# Minibinder changes against a mycothiol maleylpyruvate isomerase domain

The target is a mycothiol maleylpyruvate isomerase N-terminal domain protein from Mycobacterium. Its site is mostly helical, with hydrophobic residues such as Trp75, Val93, Met97, Val101 and Leu104 alongside Arg90, Arg94 and Asp68. Every structure and outcome here is computed, and none comes from an experiment.

Target sequence: MTEYVCHLRDVYVAFTIRLHRIRTEDVPALEPMYNDLRARRFRYNDRDLTATLDELAAAVTGFCEQIDRTGTQDWDRVATRLPGEQRSARWLVRQAMHEGVHHLADIRRIGNAIADASR

Starting 90-residue binder: RRFFDEAEEAFERWLDRLLMSDSISPEELDEYMDLAKVFLRAAVKDIIDLVLKLAKHGGFDDFHFPHHHFRHFDGFDNDDEFLRRRRRRR

Folding the sequences together gives this model.
Amino acid sequence: MTEYVCHLRDVYVAFTIRLHRIRTEDVPALEPMYNDLRARRFRYNDRDLTATLDELAAAVTGFCEQIDRTGTQDWDRVATRLPGEQRSARWLVRQAMHEGVHHLADIRRIGNAIADASR
Amino acid sequence: RRFFDEAEEAFERWLDRLLMSDSISPEELDEYMDLAKVFLRAAVKDIIDLVLKLAKHGGFDDFHFPHHHFRHFDGFDNDDEFLRRRRRRR
């Protein structure tokens, strides 16, 4: 559980940075998050759940504030995610929404499985 | 309080519109981003509430999330440069 929350927190932090760079640089080259490496090596299993939930709440707030700073003329600005692969600021928001909904659905399915197993 | 069951289908339609529309006006785009912020905050609030509820039951501590699952799901995972060839094409 905490591992999953840590991942989602890091998604919003990374996307905040990406959105900031798209606003402030000309076609920046974005960096991958290295999700598997971060989860395995650096403590996701050892984090306090309540503190991590607070960090997640702060991270999504930070992303929303970055959206507020993005002018209408900036939404079509692009970054290079990989050579030959560009992604827009609109795409970043779309992906952040997708990650949120997808992970909520997964957690609901796990919660249902736990409830069923308890019967 | 679980409006996201119905919202999942609406959300997929919203995603399609955001990606496929070439002609969103600046005013529509601003409204869309306002809705995105509301949606993100609501989704994360529901995640937090649900995780706290599951933590109280104590049964989920044996349950490992399939963390690797989401890195393959949409082809947009951050360290999946060798997996994205699924064709998003040119």
């Amino acid at each position: 559980m905490t591992e999953y929350v840590c991942h989602l927190r890091d998604v919003y932090v990374a996307f905040t940075i990406r959105l900031h760079r798209i606003r402030t640089e000309d076609v920046p080259a974005l960096e991958p998050m290295y999700n598997d490496l971060r989860a395995r090596r650096f403590r996701y299993n050892d984090r306090d759940l309540t503190a991590t939930l607070d960090e997640l709440a702060a991270a999504v707030t930070g992303f929303c504030e970055q959206i507020d700073r993005t002018g209408t003329q900036d939404w079509d600005r692009v970054a290079t995610r990989l050579p030959g692969e560009q992604r827009s600021a609109r795409w970043l928001v779309r992906q952040a929404m997708h990650e949120g909904v997808h992970h909520l659905a997964d957690i609901r399915r796990i919660g249902n499985a736990i409830a069923d197993a308890s019967r | 309080r679980r409006f996201f069951d119905e919202a999942e289908e609406a959300f997929e339609r919203w995603l399609d519109r955001l990606l496929m529309s070439d002609s969103i006006s600046p005013e529509e785009l601003d409204e869309y981003m306002d809705l995105a912020k509301v949606f993100l905050r609501a989704a994360v609030k529901d995640i937090i509430d649900l995780v706290l509820k599951l933590a109280k039951h104590g049964g989920f501590d044996d349950f490992h999330f399939p963390h690797h699952h989401f890195r393959h799901f949409d082809g947009f995972d951050n360290d999946d440069e060798f997996l994205r060839r699924r064709r998003r094409r040119r």

Changed residues always belong to the binder, and the partners named for them belong to the target.

## Round 1: L18W, F39L, R41E

Binder Leu18 touches target Arg94, Phe39 covers Met97 and Val101, and Arg41 meets Cys64. Predicted binding stays about level, so the starting design is kept. Trp18 finds no steady partner, Leu39 retains only Met97, and Glu41 still reaches Cys64. Contacts gained elsewhere may offset the losses.

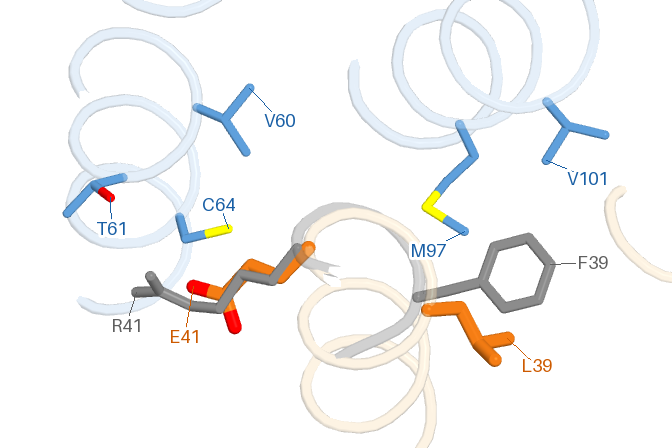
R41E and F39L near target Cys64, Met97 and Val101, with old side chains gray, new ones orange and target residues blue. In every panel, a dashed line is a polar contact in that particular model; only those that persist from model to model count as bonds in the text.

## Round 2: M33F, F63L, D79E

Binder Met33 sits against target Trp75, Arg90 and Val93, Phe63 against Ile110 and Ile114, and Asp79 against Tyr34. The trio is predicted to diminish binding and is dropped. The binder cannot be placed reliably, leaving no contacts to interpret. A rigid ring might crowd position 33, but that is a guess.

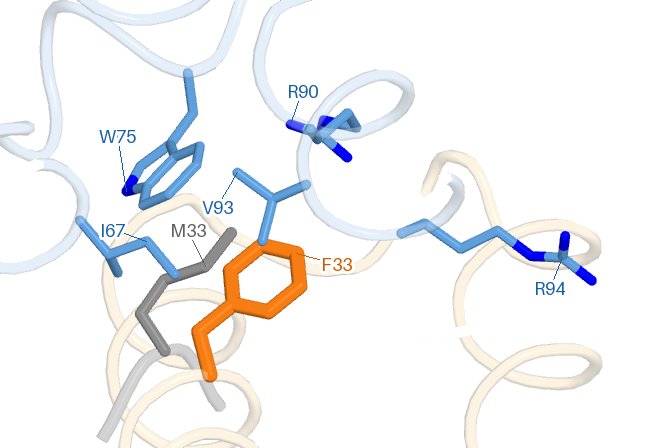
M33F with target Trp75, Arg90 and Val93.

## Round 3: F11L, L40D, F60D

Phe11 touches target Met97 and Val101; Leu40 nestles among Tyr12, Phe63, Ala96 and Met97; Phe60 meets Met1 and Ile114. Binding is predicted to hold steady, and nothing carries forward. Leu11 keeps Met97 and Asp60 keeps Met1. Asp40 hydrogen-bonds to target Tyr12, perhaps repaying some of the cost of putting a charge among hydrophobic groups.

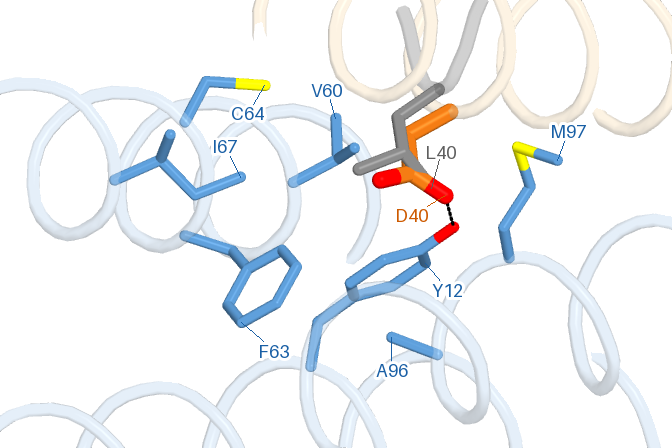
L40D with target Tyr12, Phe63, Ala96 and Met97.

## Round 4: L15I, F63Y, F70L

Leu15 contacts target Arg94 and His98, Phe63 contacts Ile110 and Ile114, and Phe70 lies against Tyr4, His7 and His103. With no real change in predicted binding, the starting design stays. Ile15 trades His98 for Met97, Tyr63 loses Ile114, and Leu70 loses His103. These substitutions largely preserve hydrophobic character, which may be enough.

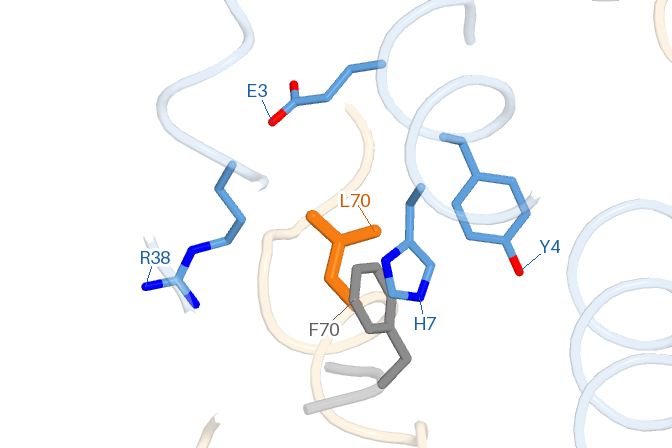
F70L with target Glu3, Tyr4 and His7.

## Round 5: F76V, N78S, R88A

Phe76 touches target Arg81 and Trp91, with a backbone hydrogen bond to Arg81. Asn78 grazes Arg81, and Arg88 has no steady partner. The set is predicted to leave binding much as it is and is not kept. Val76 only brushes target Met33 and Leu82, while Ser78 and Ala88 make no lasting contact, suggesting this stretch contributes little.

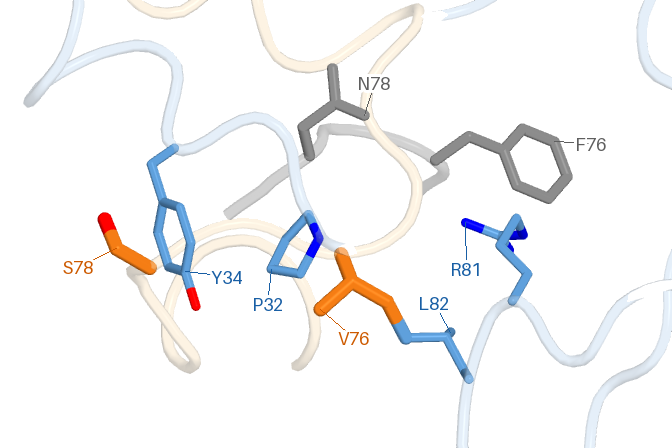
F76V and N78S near target Tyr34, Arg81 and Leu82.

## Round 6: F60I, F70M, E81P

Phe60 rests on target Met1 and Ile114, and Phe70 on Tyr4, His7 and His103; Glu81 has no regular contact. The prediction for binding hardly moves, so these are set aside. Ile60 retains Ile114, Met70 meets Glu3 and His7, and Pro81 stays unengaged. Neither aromatic ring seems essential.

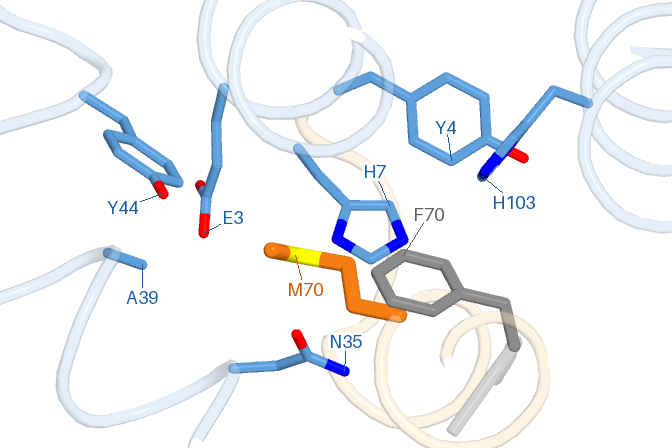
F70M with target Glu3, Tyr4, His7 and His103.

## Round 7: F63V, F76V, E81P

Phe63 starts on target Ile110 and Ile114, Phe76 on Arg81 and Trp91, and Glu81 without a partner. Predicted binding is similar, and the starting design remains. The binder repositions: Val63 keeps both isoleucines, Val76 disengages, and Pro81 reaches Phe15, Trp91 and Gln95. A smaller hydrophobic residue apparently suffices at 63.

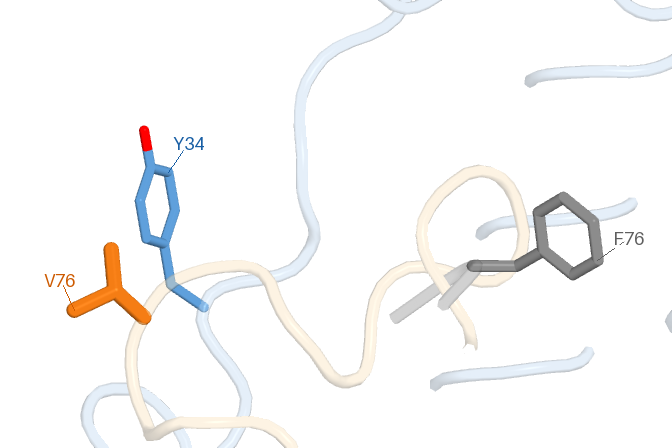
F76V near target Tyr34.

## Round 8: F60Y, D74L, F76W

Phe60 contacts target Met1 and Ile114, Asp74 skims Gln95, and Phe76 meets Arg81 and Trp91. These changes are predicted to neither boost nor diminish binding, and none is retained. In a shifted pose, Tyr60 adds Ile110 and Leu74 finds His7, but Trp76 has no steady partner. Losses along the binder's first two helices may cancel the gains.

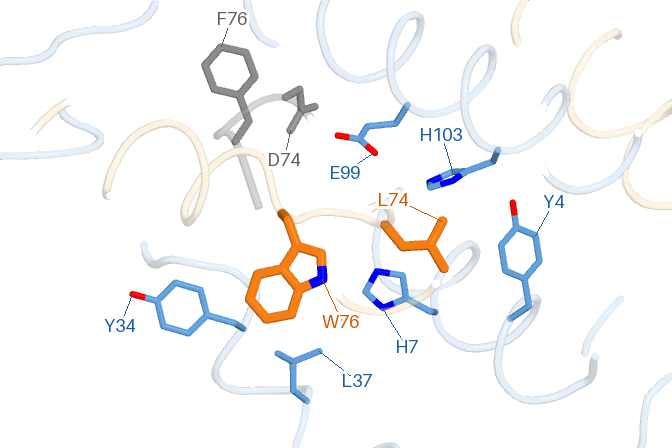
F76W and D74L near target Tyr4, His7 and Tyr34.

## Round 9: H69R, R71N

His69 lightly touches target His102 and Asp106, while Arg71 has no steady partner. Binding is predicted to be essentially unchanged, so the pair is dropped. Arg69 forms a salt bridge with Asp106, and Asn71 hydrogen-bonds to Asp36. Such polar pairs compete with water, which could explain the small return.

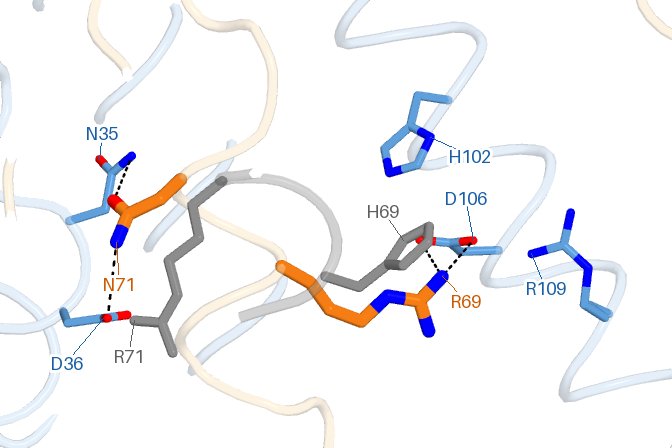
R71N and H69R with target Asp36, His102 and Asp106.

## Round 10: A43L, H64P, F73G

Ala43 just reaches target Leu104, His64 has no steady contact, and Phe73 leans on His98 and His102. Together the changes are predicted to boost binding, and this becomes the best design so far. Leu43 spans Gly100, Val101 and Leu104, while Pro64 and Gly73 have no stable partners. Leucine plausibly fills the space over the target's glycine, though the loop changes could also help.

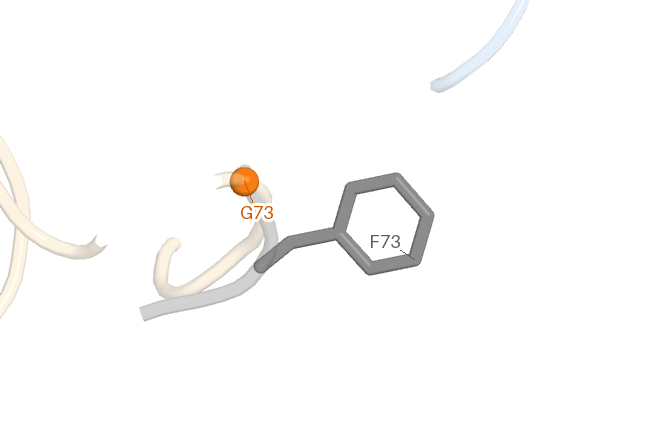
F73G, with no target residue near enough to draw.

## Round 11: I48H, L52A, F76E

Ile48 touches target Leu53 and Ala57, Leu52 touches Leu53, and Phe76 now meets Leu30 and Arg81. This combination is predicted to diminish binding, so the round 10 design stays. His48 keeps only Leu53, Ala52 loses contact, and Glu76 merely grazes Arg81. Thinner hydrophobic cover around Leu53 is a likely cause.

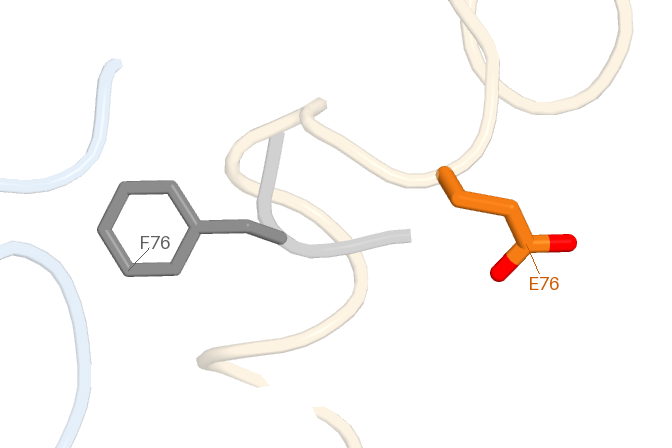
F76E, with no target residue within drawing range.

## Round 12: M33I, R84Y

Met33 lies against target Trp75, Arg90 and Val93; Arg84 has no steady partner. The pair is predicted to boost binding, giving a new best design so far. Ile33 retains Trp75 and Val93, and Tyr84 remains unengaged. The binder's first helix also changes partners, with Glu8 forming a salt bridge to target Arg108. Compact isoleucine may fit better than methionine or round 2's phenylalanine, but neither change is tested alone.

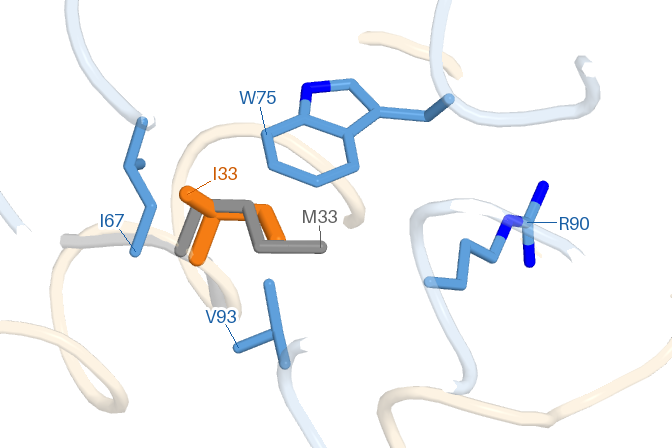
M33I with target Trp75, Arg90 and Val93.

## Round 13: M20E, D62K

In the best design so far, Met20 contacts target Arg90, Trp91 and Arg94, and Asp62 has no regular partner. The changes are predicted to diminish binding and are discarded. Glu20 only brushes Arg90, and Lys62 makes no lasting contact. Methionine probably suits the tryptophan ring and the arginines' carbon chains better than a carboxylate does.

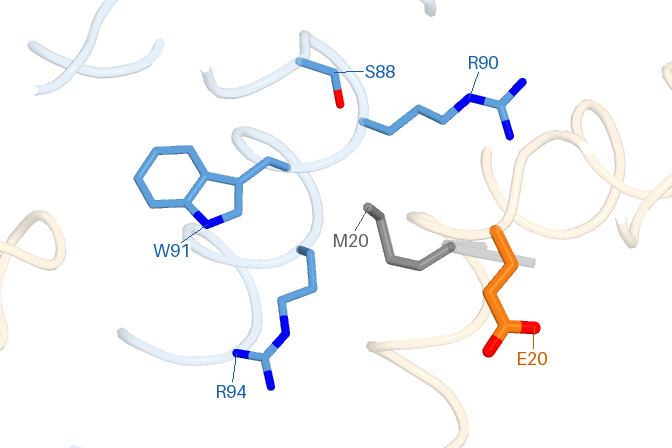
M20E with target Arg90, Trp91 and Arg94.

## Round 14: N78S, D79M, R88L

Asn78 grazes target Asn35, and Arg88 is unpartnered. Asp79 touches Leu37, hydrogen-bonds to its backbone and sits against the like-charged Asp36. Predicted binding is comparable, so the round 12 design stands. Ser78 and Met79 disengage, and Leu88 skims Tyr34. Relieving repulsion may balance losing the hydrogen bond.

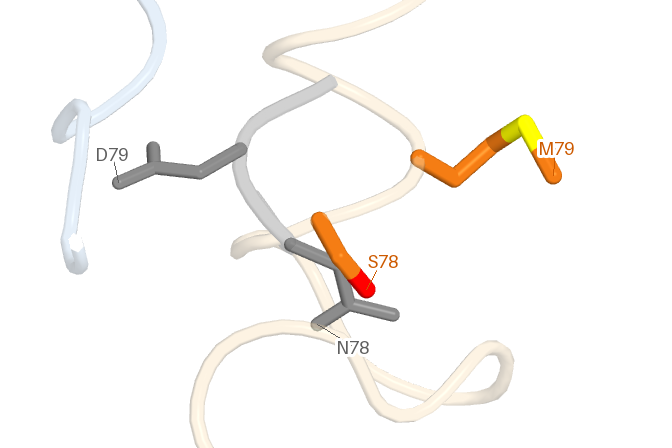
D79M and N78S, with no target residue near enough to show.

## Round 15: E12Y, D16S, D62K

Glu12 lies across target Met97, His98 and Val101, Asp16 forms a salt bridge with Arg94, and Asp62 has no steady partner. A boost in binding is predicted, and all three enter the best design so far. The pose adjusts: binder Tyr12 keeps those three contacts and adds Arg94, Ser16 hydrogen-bonds to Arg94, and Lys62 stays free. An aromatic ring likely suits this partly hydrophobic patch better than glutamate, although the credit cannot be divided.

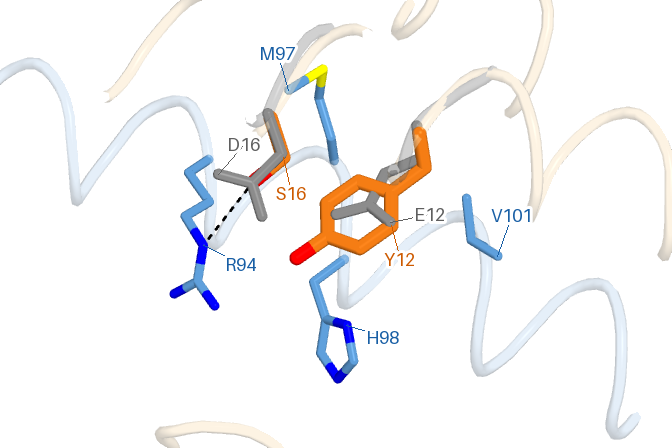
E12Y and D16S with target Arg94, Met97, His98 and Val101.

## Round 16: M20E, H67P, F76V

Met20 touches target Arg90, Trp91 and Arg94, His67 grazes Glu3, and Phe76 now lacks a steady partner. The set is predicted to diminish binding, leaving the round 15 design in place. The binder moves, Pro67 disengages and Val76 meets Arg81. Glu20 gains a salt bridge with Arg94, which apparently cannot replace the lost Arg90 and Trp91 contacts.

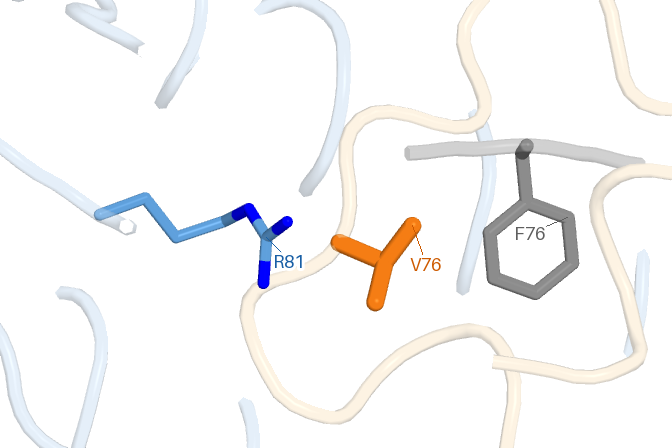
F76V with target Arg81.

## Round 17: D46M, F70I, D79W

Asp46 touches target Leu104, Phe70 touches His7, and Asp79 now forms a salt bridge with Arg81. Binding is predicted to stay roughly the same, and nothing is adopted. As the pose shifts, Met46 keeps Leu104, Ile70 moves to Asn35, and Trp79 finds no steady partner. The Arg81 salt bridge seems dispensable.

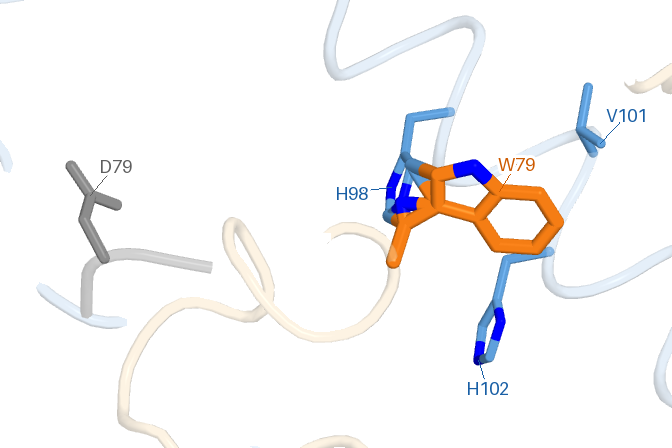
D79W near target His98, Val101 and His102.

## Round 18: M20E, H72A, F76V

Met20 contacts target Arg90, Trp91 and Arg94, while His72 and Phe76 have no regular partners. Diminished binding is predicted, and the changes are dropped. In a shifted pose, Glu20 pairs with Arg94 but loses the other two, Ala72 stays free, and Val76 reaches Trp91 and Gln95. M20E is the common factor in rounds 13, 16 and 18, making it the likeliest cause.

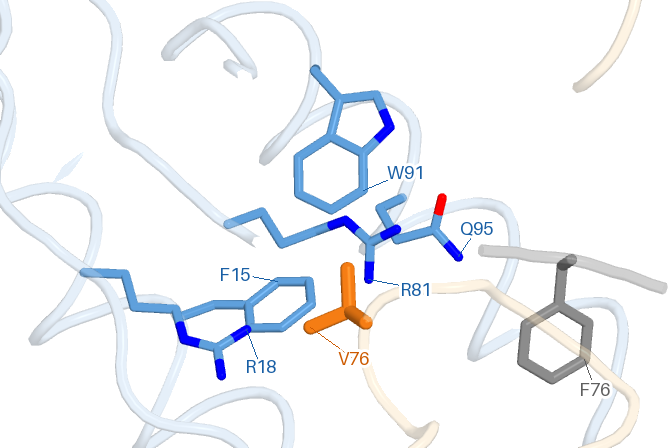
F76V with target Arg81, Trp91 and Gln95.

## What this target wants

The best design overall comes from round 15 and carries E12Y, D16S, M33I, A43L, D62K, H64P, F73G and R84Y. It is predicted to bind far better than the starting design, with a confidently modelled interface.

Final sequence: RRFFDEAEEAFYRWLSRLLMSDSISPEELDEYIDLAKVFLRALVKDIIDLVLKLAKHGGFDKFPFPHHHFRHGDGFDNDDEFLYRRRRRR

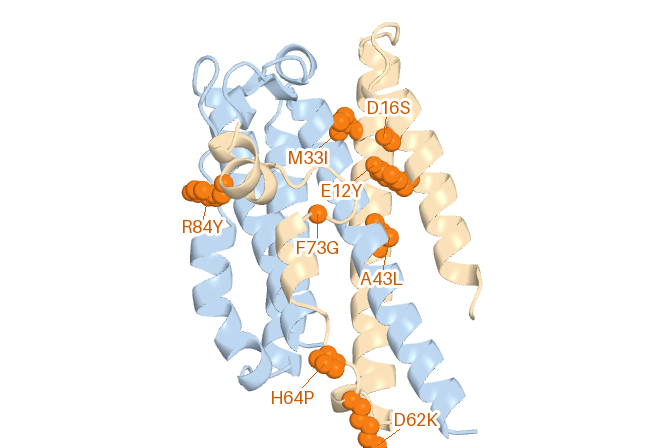
The whole final complex, with the target pale blue, the binder pale orange and changed side chains as orange spheres.

The predictions favor a hydrophobic face on the binder's second helix: Ile33 against target Trp75 and Val93, Leu43 over Gly100 and Val101, and Ile48 and Leu52 around Leu53. Binder Phe39, Leu40, Val44, Ile47 and Val51 complete that face, and Lys37 pairs with target Asp68.

On the first helix, they favor aromatic Tyr12 over target Met97 and Val101, small polar Ser16 beside Arg94, and nonpolar Met20 against Arg90 and Trp91. Binder positions 60, 63 and 70 appear tolerant, and added contacts further along the chain bring no clear predicted gain.

The predictions argue against glutamate at 20, even with a salt bridge, and more tentatively against a bulky ring at 33 or polar or smaller residues at 48 and 52. All of these preferences are inferred from changes made in groups.